The target is the archaeal sulfurtransferase complex subunit TusB.

Target sequence: MKTILFLNKLDPQAISLAEALREKGEEVDAVLIQDAVYLALRGGRYSADVERAVENGVRFYLLENDVEKRGIRHKLTADPELVDYDALVELLLREDRRVLNL

Starting antibody Fv, with heavy chain (HC) and light chain (LC) each numbered sequentially: VH: QVQLVQSGGEVKKPGASVKVSCKASGYTGDEQMFSWVRQAPGQGLEWMGWIFSIMGATKYAQKVQGRVSMTIDTHTSTANMELRSLRSDDTAVYYCAKYGLNGNLEGNSYYMGVWGQGTTVTVSS VL: DVVMTQSPLSLPVTLGQPASISCRSSQSDLYDGDNDDLSWFQQRPGQSPRRLIYKVSNRLSGVPDRFSGSGSGTDFTLKISRVEAEDVGVYYCMQRIGTEHTFGGGTKVEIK

Predicted starting complex, target first:
């Protein structure tokens, strides 16, 4: 199973869910927009959780515009992939996976 | 179930603009995405573009680029499409179709799975 | 520019017999990693389009199993194993490449 976790709020429970799905053998992409991009802030409260999730095979995609607006482009942990609107929408339009809005 | 109800048909003169609305009911998610598809009389389906509620992101088909604007009012779950500088070859039935972002592979509403009833726009002198 | 070519344009079929509709794309979407994102739609007379098939061969819920899709790359086929009266209408393929969608020109299925 391939799963996208689509997150627009600063909610660390989404990281726990991502890791639980990885333990079940699912492919997991975490797509972070708006304030959720702060989850990946280097040295932030949740940066260790994100780093562990990446080590467990979770892939993080952050909306580039939200990262730039917040001035954190060079302050992100775990080297996440930055996506523009078109790339974000393409990820959501792939029909071989479920999308969970969190 | 999600249902899409579109605004009524319109008759317009060349050079005018038309706005077609599409209200989604039975949907509770915050993120909304719609496509607009038109069909000229006796012709096939033509994709016009999509609108995603996040930051008002849009993609328009090249044939209508520059003449079309799409918006979503997330409070009312209403998608709007405006087509400007109308020509006689814009005469068509205009459909909205909703993307099931909250849907997963377990449902049948993914990816243009839910369509409105269509809105007839007639452009005549 | 993607061009989707359907054949035949008109397909008269005897009730209870099979029907086969071809769709050819001018462009493969193998590059974008979500290859063969091709759908089939049915439009009955006077109705809105209804999606039947996604990702080449996956039937949506409520679509009868007499409908099947196949193909890859640039060549795709929709088959109706035994045409019923309710299958009259126009069938469209649609390919997604990136975030853009292109419909085929349609195939009219009618009972002869």
């Amino acid at each position: 199973m391939k799963t996208i976790l689509f997150l627009n709020k600063l909610d660390p429970q989404a990281i726990s869910l991502a890791e639980a799905l990885r333990e079940k053998g699912e492919e997991v992409d975490a797509v972070l927009i708006q304030d959720a991009v702060y989850l990946a802030l280097r040295g932030g409260r949740y940066s260790a959780d994100v780093e562990r999730a990446v080590e467990n095979g979770v892939r993080f995609y952050l909306l580039e515009n939200d990262v730039e607006k917040r001035g954190i482009r060079h302050k992100l942990t775990a080297d996440p992939e930055l996506v523009d609107y078109d790339a974000l929408v393409e990820l959501l339009l792939r029909e071989d996976r479920r999308v969970l809005n969190l | 179930q999600v249902q899409l109800v579109q605004s009524g048909g319109e008759v317009k003169k060349p050079g005018a603009s038309v706005k077609v609305s599409c209200k989604a009911s039975g949907y509770t998610g915050d993120e909304q995405m719609f496509s607009w598809v038109r069909q000229a009389p006796g012709q096939g389906l033509e994709w016009m573009g999509w609108i995603f509620s996040i930051m008002g992101a849009t993609k328009y088909a090249q044939k209508v680029q520059g003449r079309v604007s799409m918006t979503i009012d997330t409070h009312t779950s209403t998608a709007n499409m405006e087509l400007r500088s109308l020509r006689s070859d814009d005469t068509a039935v205009y459909y909205c179709a909703k993307y099931g972002l909250n849907g997963n592979l377990e449902g049948n509403s993914y990816y243009m799975g839910v369509w409105g009833q269509g809105t007839t726009v007639t452009v005549s002198s | 520019d993607v061009v989707m070519t359907q054949s035949p344009l008109s397909l008269p079929v005897t009730l209870g017999q099979p029907a086969s509709i071809s769709c050819r794309s001018s462009q493969s979407d193998l590059y974008d990693g979500d290859n063969d994102d091709l759908s089939w739609f049915q439009q009955r007379p006077g109705q809105s389009p209804r999606r039947l098939i996604y990702k080449v061969s996956n039937r949506l819920s409520g679509v009868p199993d007499r409908f099947s899709g196949s193909g890859s790359g640039t060549d795709f086929t929709l088959k109706i194993s035994r045409v019923e009266a309710e299958d009259v209408g126009v069938y469209y393929c649609m390919q997604r490449i990136g975030t853009e969608h292109t419909f085929g020109g349609g195939t009219k299925v009618e009972i002869k």

All structures and effects of sequence changes here are inferred from computational predictions, not measured.

## Candidate 1

Here HC leucine 105 to proline and LC aspartate 32 to serine are examined. Predicted binding is unaffected. HC residue 105 only grazes target Arg98 either way. LC Ser32 removes a negative charge near target Glu90 but makes no stable contact. The starting design remains the current lead.

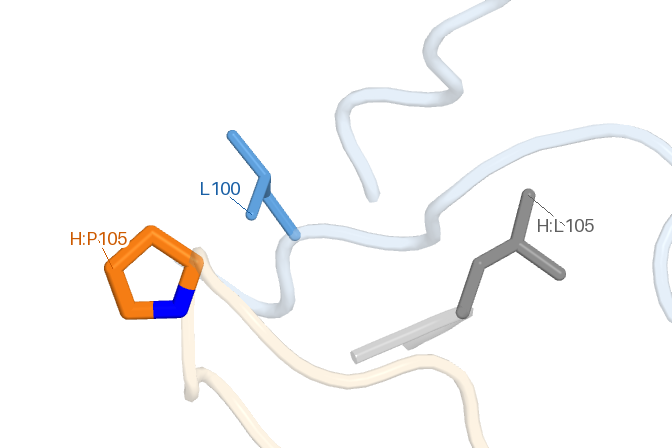
HC leucine 105 to proline near target Leu100, with the old side chain gray, the new orange and the target blue. Throughout, dashed lines are the polar contacts of just the one model drawn; the description keeps to bonds found in a majority of the models.

## Candidate 2

Taken together, HC asparagine 104 to leucine and LC tyrosine 54 to histidine appear binding-neutral in the model. HC residue 104 loses its faint touch on target Val99 and Leu100. LC residue 54 trades packing against target Glu95 for a hydrogen bond to it, perhaps an even exchange.

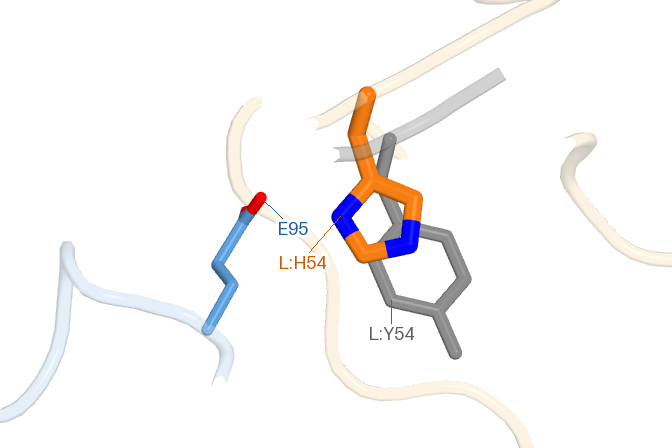
LC tyrosine 54 to histidine, with target Glu95.

## Candidate 3

On the matter of HC methionine 55 to threonine and HC asparagine 102 to aspartate, predicted binding is unaffected. The shorter HC Thr55 still rests against target Tyr85, and HC residue 102 still just brushes target Val99 and Asn101.

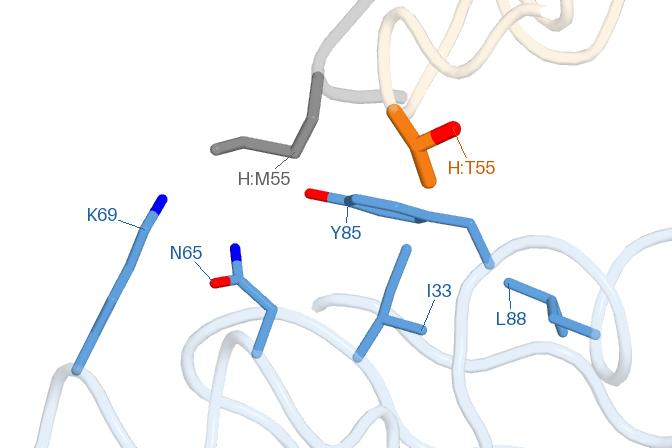
HC methionine 55 to threonine, with target Lys69, Tyr85 and Leu88.

## Candidate 4

Here LC serine 39 to phenylalanine and LC arginine 96 to leucine are examined. Predicted binding is greatly diminished, and the pair is discarded. In the current lead, LC Arg96 packs against target Leu93, while LC Ser39 skims target Glu95. The candidate has no reliable modelled pose, so lost arginine packing and crowding by phenylalanine are only possible explanations.

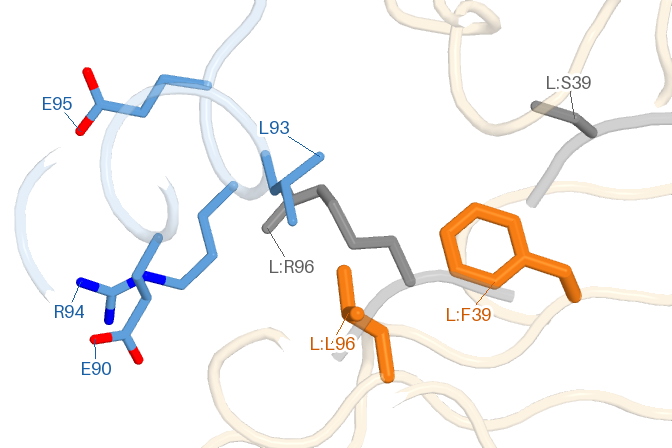
LC serine 39 to phenylalanine and arginine 96 to leucine, with target Leu93 and Glu95.

## Candidate 5

Taken together, HC phenylalanine 52 to methionine and HC leucine 105 to glycine appear binding-neutral in the model. HC Phe52 lies against target Phe6, Leu88, Val89 and Leu92; methionine meets target Leu93 instead, and HC Gly105 stays peripheral. The pose shifts, breaking the salt bridge from HC Lys59 to target Asp86 but hydrogen-bonding HC Glu31 to target Asn101. The gains may offset the losses.

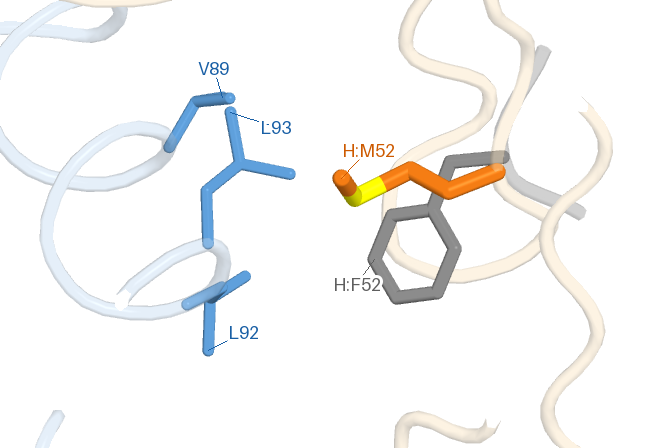
HC phenylalanine 52 to methionine, with target Val89, Leu92 and Leu93.

## Candidate 6

On the matter of HC asparagine 102 to isoleucine and LC aspartate 32 to lysine, predicted binding is unaffected. HC Ile102 hardly reaches target Val99. LC Lys32 could complement target Glu90, but only grazes it and target Arg94. A favorable charge alone does not guarantee a salt bridge.

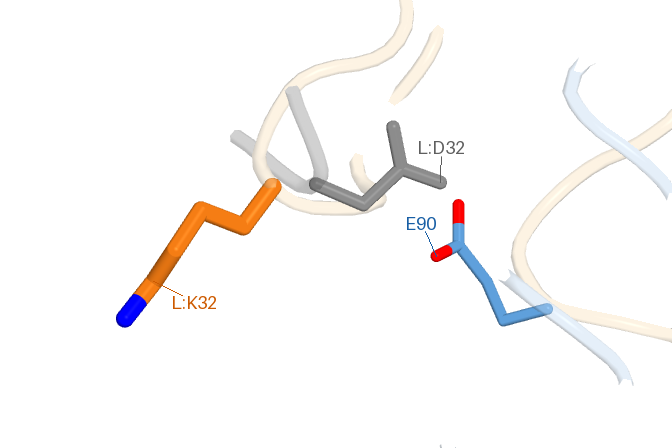
LC aspartate 32 to lysine, with target Glu90.

## Candidate 7

Here HC methionine 55 to valine and LC glycine 98 to glutamine are examined. Predicted binding is diminished, and the current lead stands. HC Val55 keeps target Tyr85 and adds Leu88, while LC residue 98 remains marginal to target Glu90. LC Thr99 loses its packing on target Leu93, but polar contacts form elsewhere, so the contacts do not clearly explain the decline.

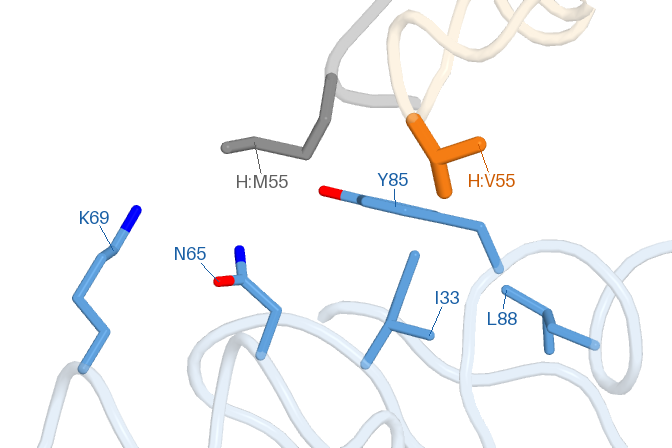
HC methionine 55 to valine, with target Tyr85 and Leu88.

## Candidate 8

Taken together, LC arginine 96 to serine and LC histidine 101 to arginine appear to strongly disfavor predicted binding. Both original residues face target Leu93, the arginine closely and the histidine lightly. Again no dependable pose emerges. Removing LC Arg96 is common to both severe losses, suggesting that its long, positive side chain suits this leucine flanked by glutamates, although it is never replaced alone.

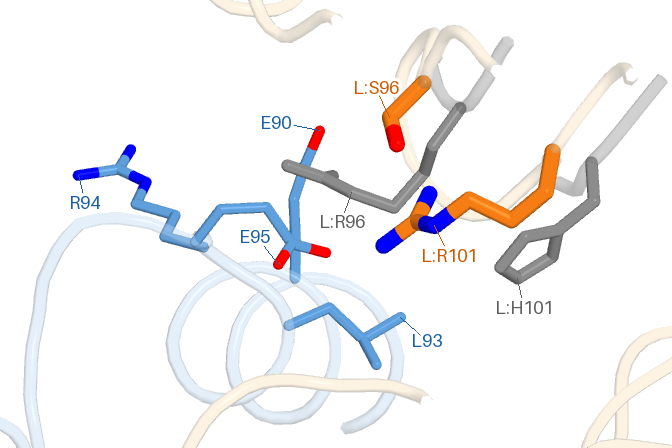
LC arginine 96 to serine and histidine 101 to arginine, with target Glu90, Leu93 and Glu95.

## Candidate 9

On the matter of HC tryptophan 50 to methionine and HC phenylalanine 52 to valine, predicted binding suffers. The pose shifts. HC Met50 keeps target Val89 and gains Leu93, but HC Val52 retains only target Leu92, giving up Phe6, Leu88 and Val89. Since methionine at 52 is tolerated, shrinking both aromatics probably leaves too little bulk over this hydrophobic patch.

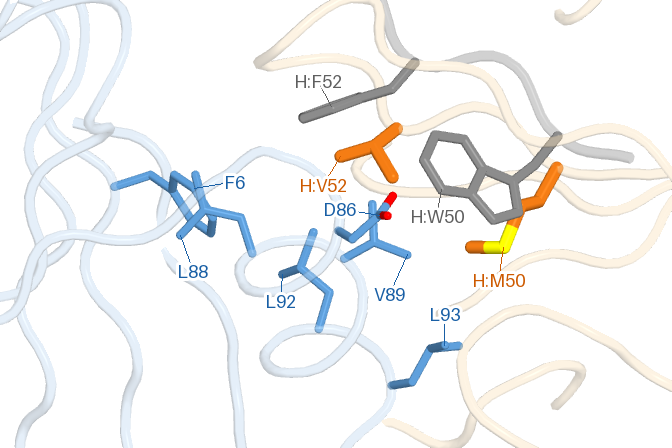
HC tryptophan 50 to methionine and phenylalanine 52 to valine, with target Phe6, Val89 and Leu92.

## Candidate 10

Here HC methionine 55 to threonine and HC asparagine 102 to glycine are examined. Predicted binding is unaffected. Threonine again preserves the contact with target Tyr85, while HC Gly102 loses its slight contact with target Val99 and Asn101. The side chain at 102 seems dispensable.

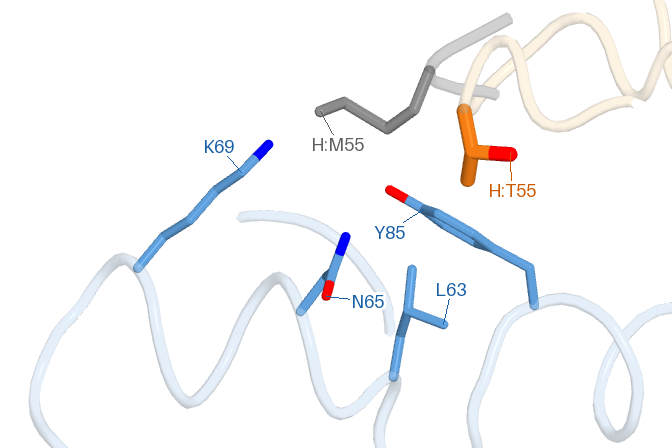
HC methionine 55 to threonine, with target Leu63, Lys69 and Tyr85.

## Candidate 11

Taken together, HC glutamate 31 to leucine and LC aspartate 37 to tyrosine appear to strongly favor predicted binding. This candidate becomes the current lead.

HC Leu31 keeps the packing on target Phe6 and extends it to Asn101; a nonpolar side chain plausibly suits that ring better than a carboxylate. LC Tyr37 removes a like charge near target Glu95 and lies against target Arg94. Nearby, LC Tyr31 now packs on target Glu90, and LC Lys55 forms a salt bridge with target Asp96. Either replacement, or both, could account for the gain.

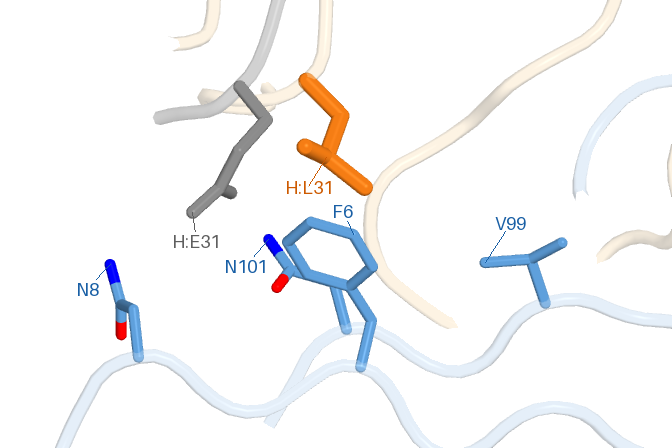
HC glutamate 31 to leucine, with target Phe6 and Asn101.

## Candidate 12

On the matter of HC asparagine 108 to tyrosine and LC tyrosine 37 to serine, predicted binding suffers. HC residue 108 lets go of target Glu95, and LC residue 37 of target Arg94. The recently gained LC Tyr31 packing and LC Lys55 salt bridge also vanish. Serine is uncharged too, which hints that the tyrosine ring offers more than charge removal. The current lead keeps LC Tyr37.

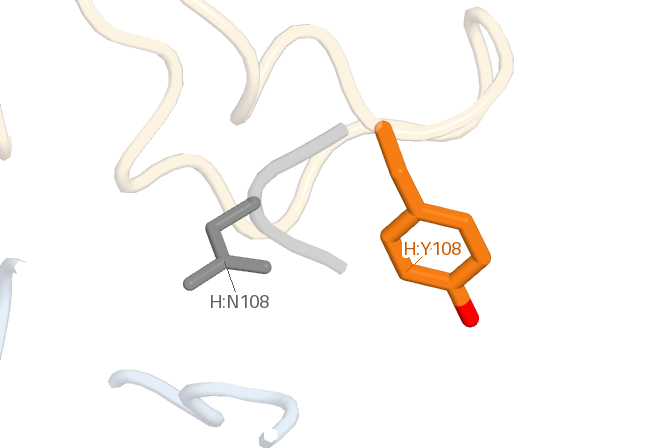
HC asparagine 108 to tyrosine, with no target residue close enough to draw.

## Candidate 13

Here HC glycine 107 to glutamate and LC threonine 99 to leucine are examined. Predicted binding is diminished. HC residue 107 loses its light touch on target Arg97 and Arg98. LC Leu99 still packs on target Asp86, Val89 and Glu90, but lacks the hydroxyl that hydrogen-bonds to Asp86. The HC Lys59 salt bridge to that aspartate also disappears, so leaving it without these partners may be the cost.

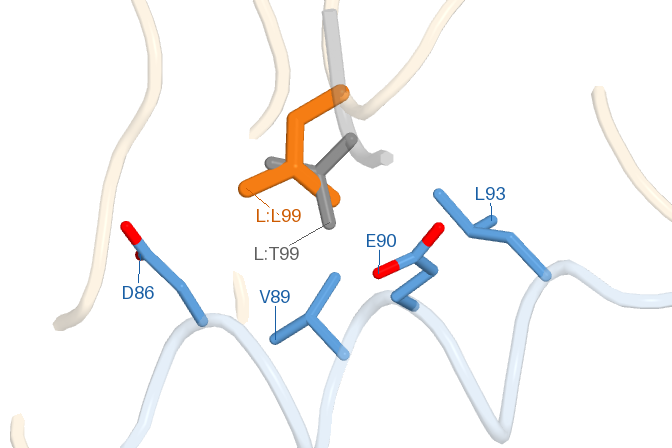
LC threonine 99 to leucine, with target Asp86, Val89 and Glu90.

## Candidate 14

Taken together, HC lysine 59 to arginine and HC leucine 101 to tyrosine appear to disfavor predicted binding. Arginine preserves the salt bridge to target Asp86, though LC Thr99 stops packing there. HC Tyr101 leaves target Leu92 for Val99, suggesting that the larger ring fits the leucine's site poorly.

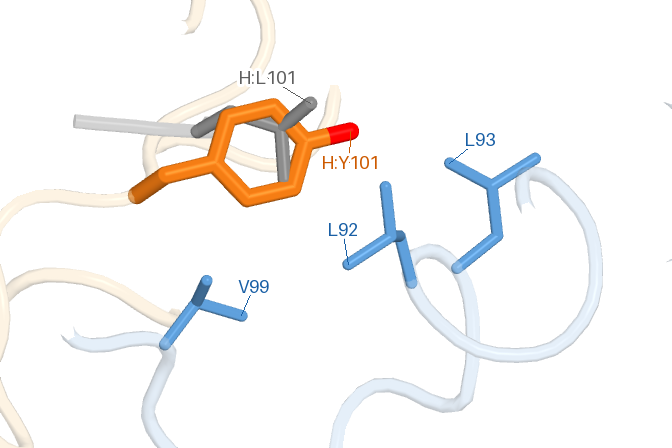
HC leucine 101 to tyrosine, with target Leu92 and Val99.

## Candidate 15

On the matter of HC glycine 107 to leucine and HC asparagine 108 to aspartate, predicted binding is unaffected. Neither new residue holds a contact, while HC Leu105 settles against target Arg98. Losing the packing of HC Asn108 on target Glu95 is tolerable here, which points toward LC Ser37 as the likelier problem in candidate 12.

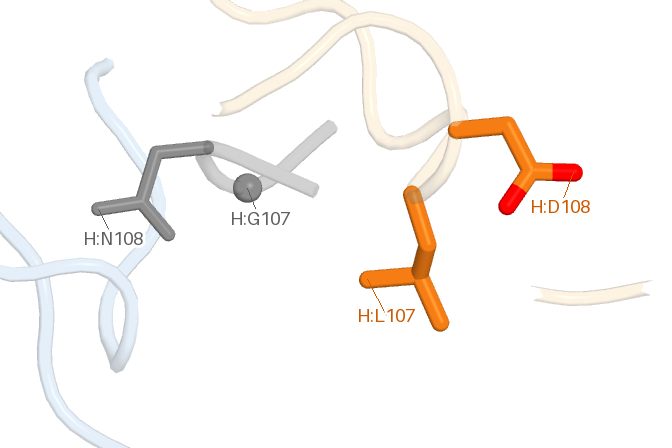
HC glycine 107 to leucine and asparagine 108 to aspartate, with no target residue close enough to draw.

## Candidate 16

Here HC aspartate 30 to histidine and HC leucine 105 to methionine are examined. Predicted binding is unaffected. HC residue 30 gives up its hydrogen bond to target Asn101 and merely brushes it and Asn8, so that bond seems nonessential. HC residue 105 has no lasting contact in either form.

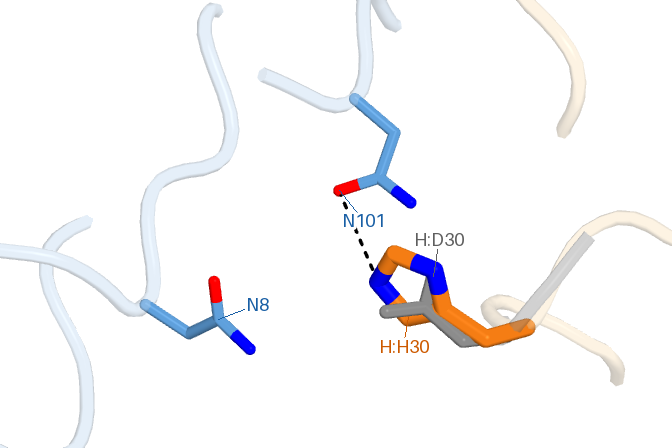
HC aspartate 30 to histidine, with target Asn8 and Asn101.

## Candidate 17

Taken together, HC asparagine 102 to aspartate and HC glycine 103 to tyrosine appear to favor predicted binding. This candidate becomes the current lead.

Where glycine only skims target Leu100, HC Tyr103 packs against target Arg98 and Leu100 and forms a backbone-to-backbone hydrogen bond with target Val99, engaging the strand through both ring and main chain. HC Asp102 remains peripheral and is neutral in candidate 3, so tyrosine is the likelier contributor, though it is not tested alone.

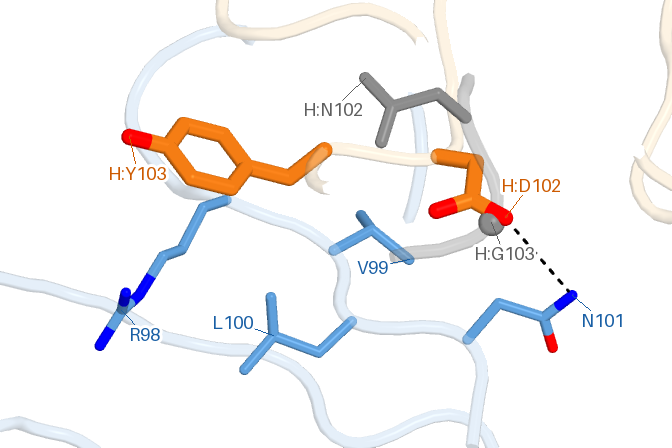
HC asparagine 102 to aspartate and glycine 103 to tyrosine, with target Arg98, Val99 and Leu100.

## Candidate 18

On the matter of HC leucine 105 to proline and HC serine 109 to tyrosine, predicted binding suffers. Neither position holds a target contact before or after. Elsewhere, HC Phe52 loses target Leu88, while LC Lys55 gains a hydrogen bond to the backbone of target Arg94. The contacts leave the cause unclear, and the pair is discarded.

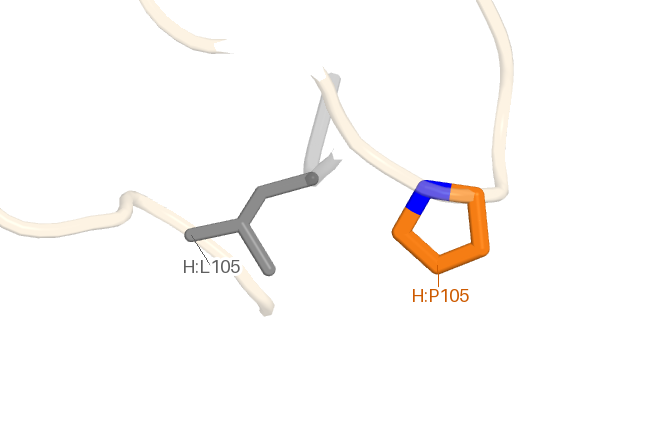
HC leucine 105 to proline, with no target residue close enough to draw.

## The final design

Candidate 17 is the best overall, with a confidently modelled interface and far better predicted binding than the start. It carries HC Leu31, Asp102 and Tyr103, and LC Tyr37.

Final sequence: VH: QVQLVQSGGEVKKPGASVKVSCKASGYTGDLQMFSWVRQAPGQGLEWMGWIFSIMGATKYAQKVQGRVSMTIDTHTSTANMELRSLRSDDTAVYYCAKYGLDYNLEGNSYYMGVWGQGTTVTVSS VL: DVVMTQSPLSLPVTLGQPASISCRSSQSDLYDGDNDYLSWFQQRPGQSPRRLIYKVSNRLSGVPDRFSGSGSGTDFTLKISRVEAEDVGVYYCMQRIGTEHTFGGGTKVEIK

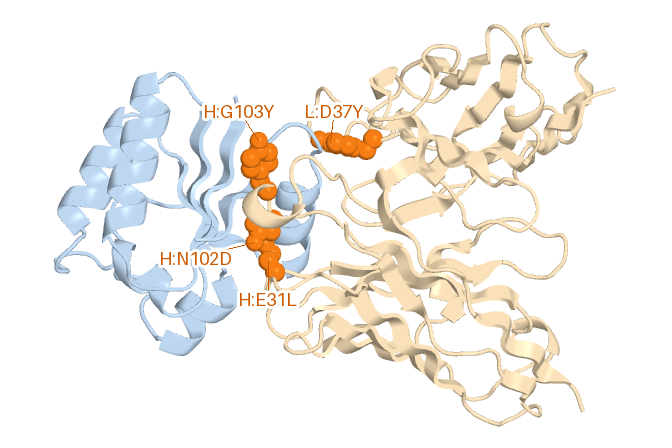
The final complex, with the target pale blue, the binder pale orange and the changed side chains as orange spheres.

The predictions favor substantial nonpolar cover over target Leu88, Val89, Leu92 and Leu93, supplied by HC Met33, Trp50, Phe52, Tyr99, Leu101 and Tyr111. They also favor leucine at HC 31 beside target Phe6, tyrosine at HC 103 along the target's Arg98 to Leu100 strand, and tyrosine at LC 37 against target Arg94.

The target's acidic residues are best met by positive charges or hydrogen-bond donors: HC Lys59 and LC Thr99 for Asp86, LC Arg96 for Glu90, LC Arg51 for Glu95, and LC Lys55 for Asp96. LC Arg96 also packs on target Leu93 and hydrogen-bonds to its backbone.

Because replacements come in pairs, individual assignments remain inferences. The predictions argue most against removing LC Arg96, and also against shrinking HC 50 and 52 together, enlarging HC Leu101, losing the LC Thr99 hydroxyl, or placing aspartate or serine at LC 37. Changes at HC 102 and LC 32, which form no firm contacts, are expected to offer little.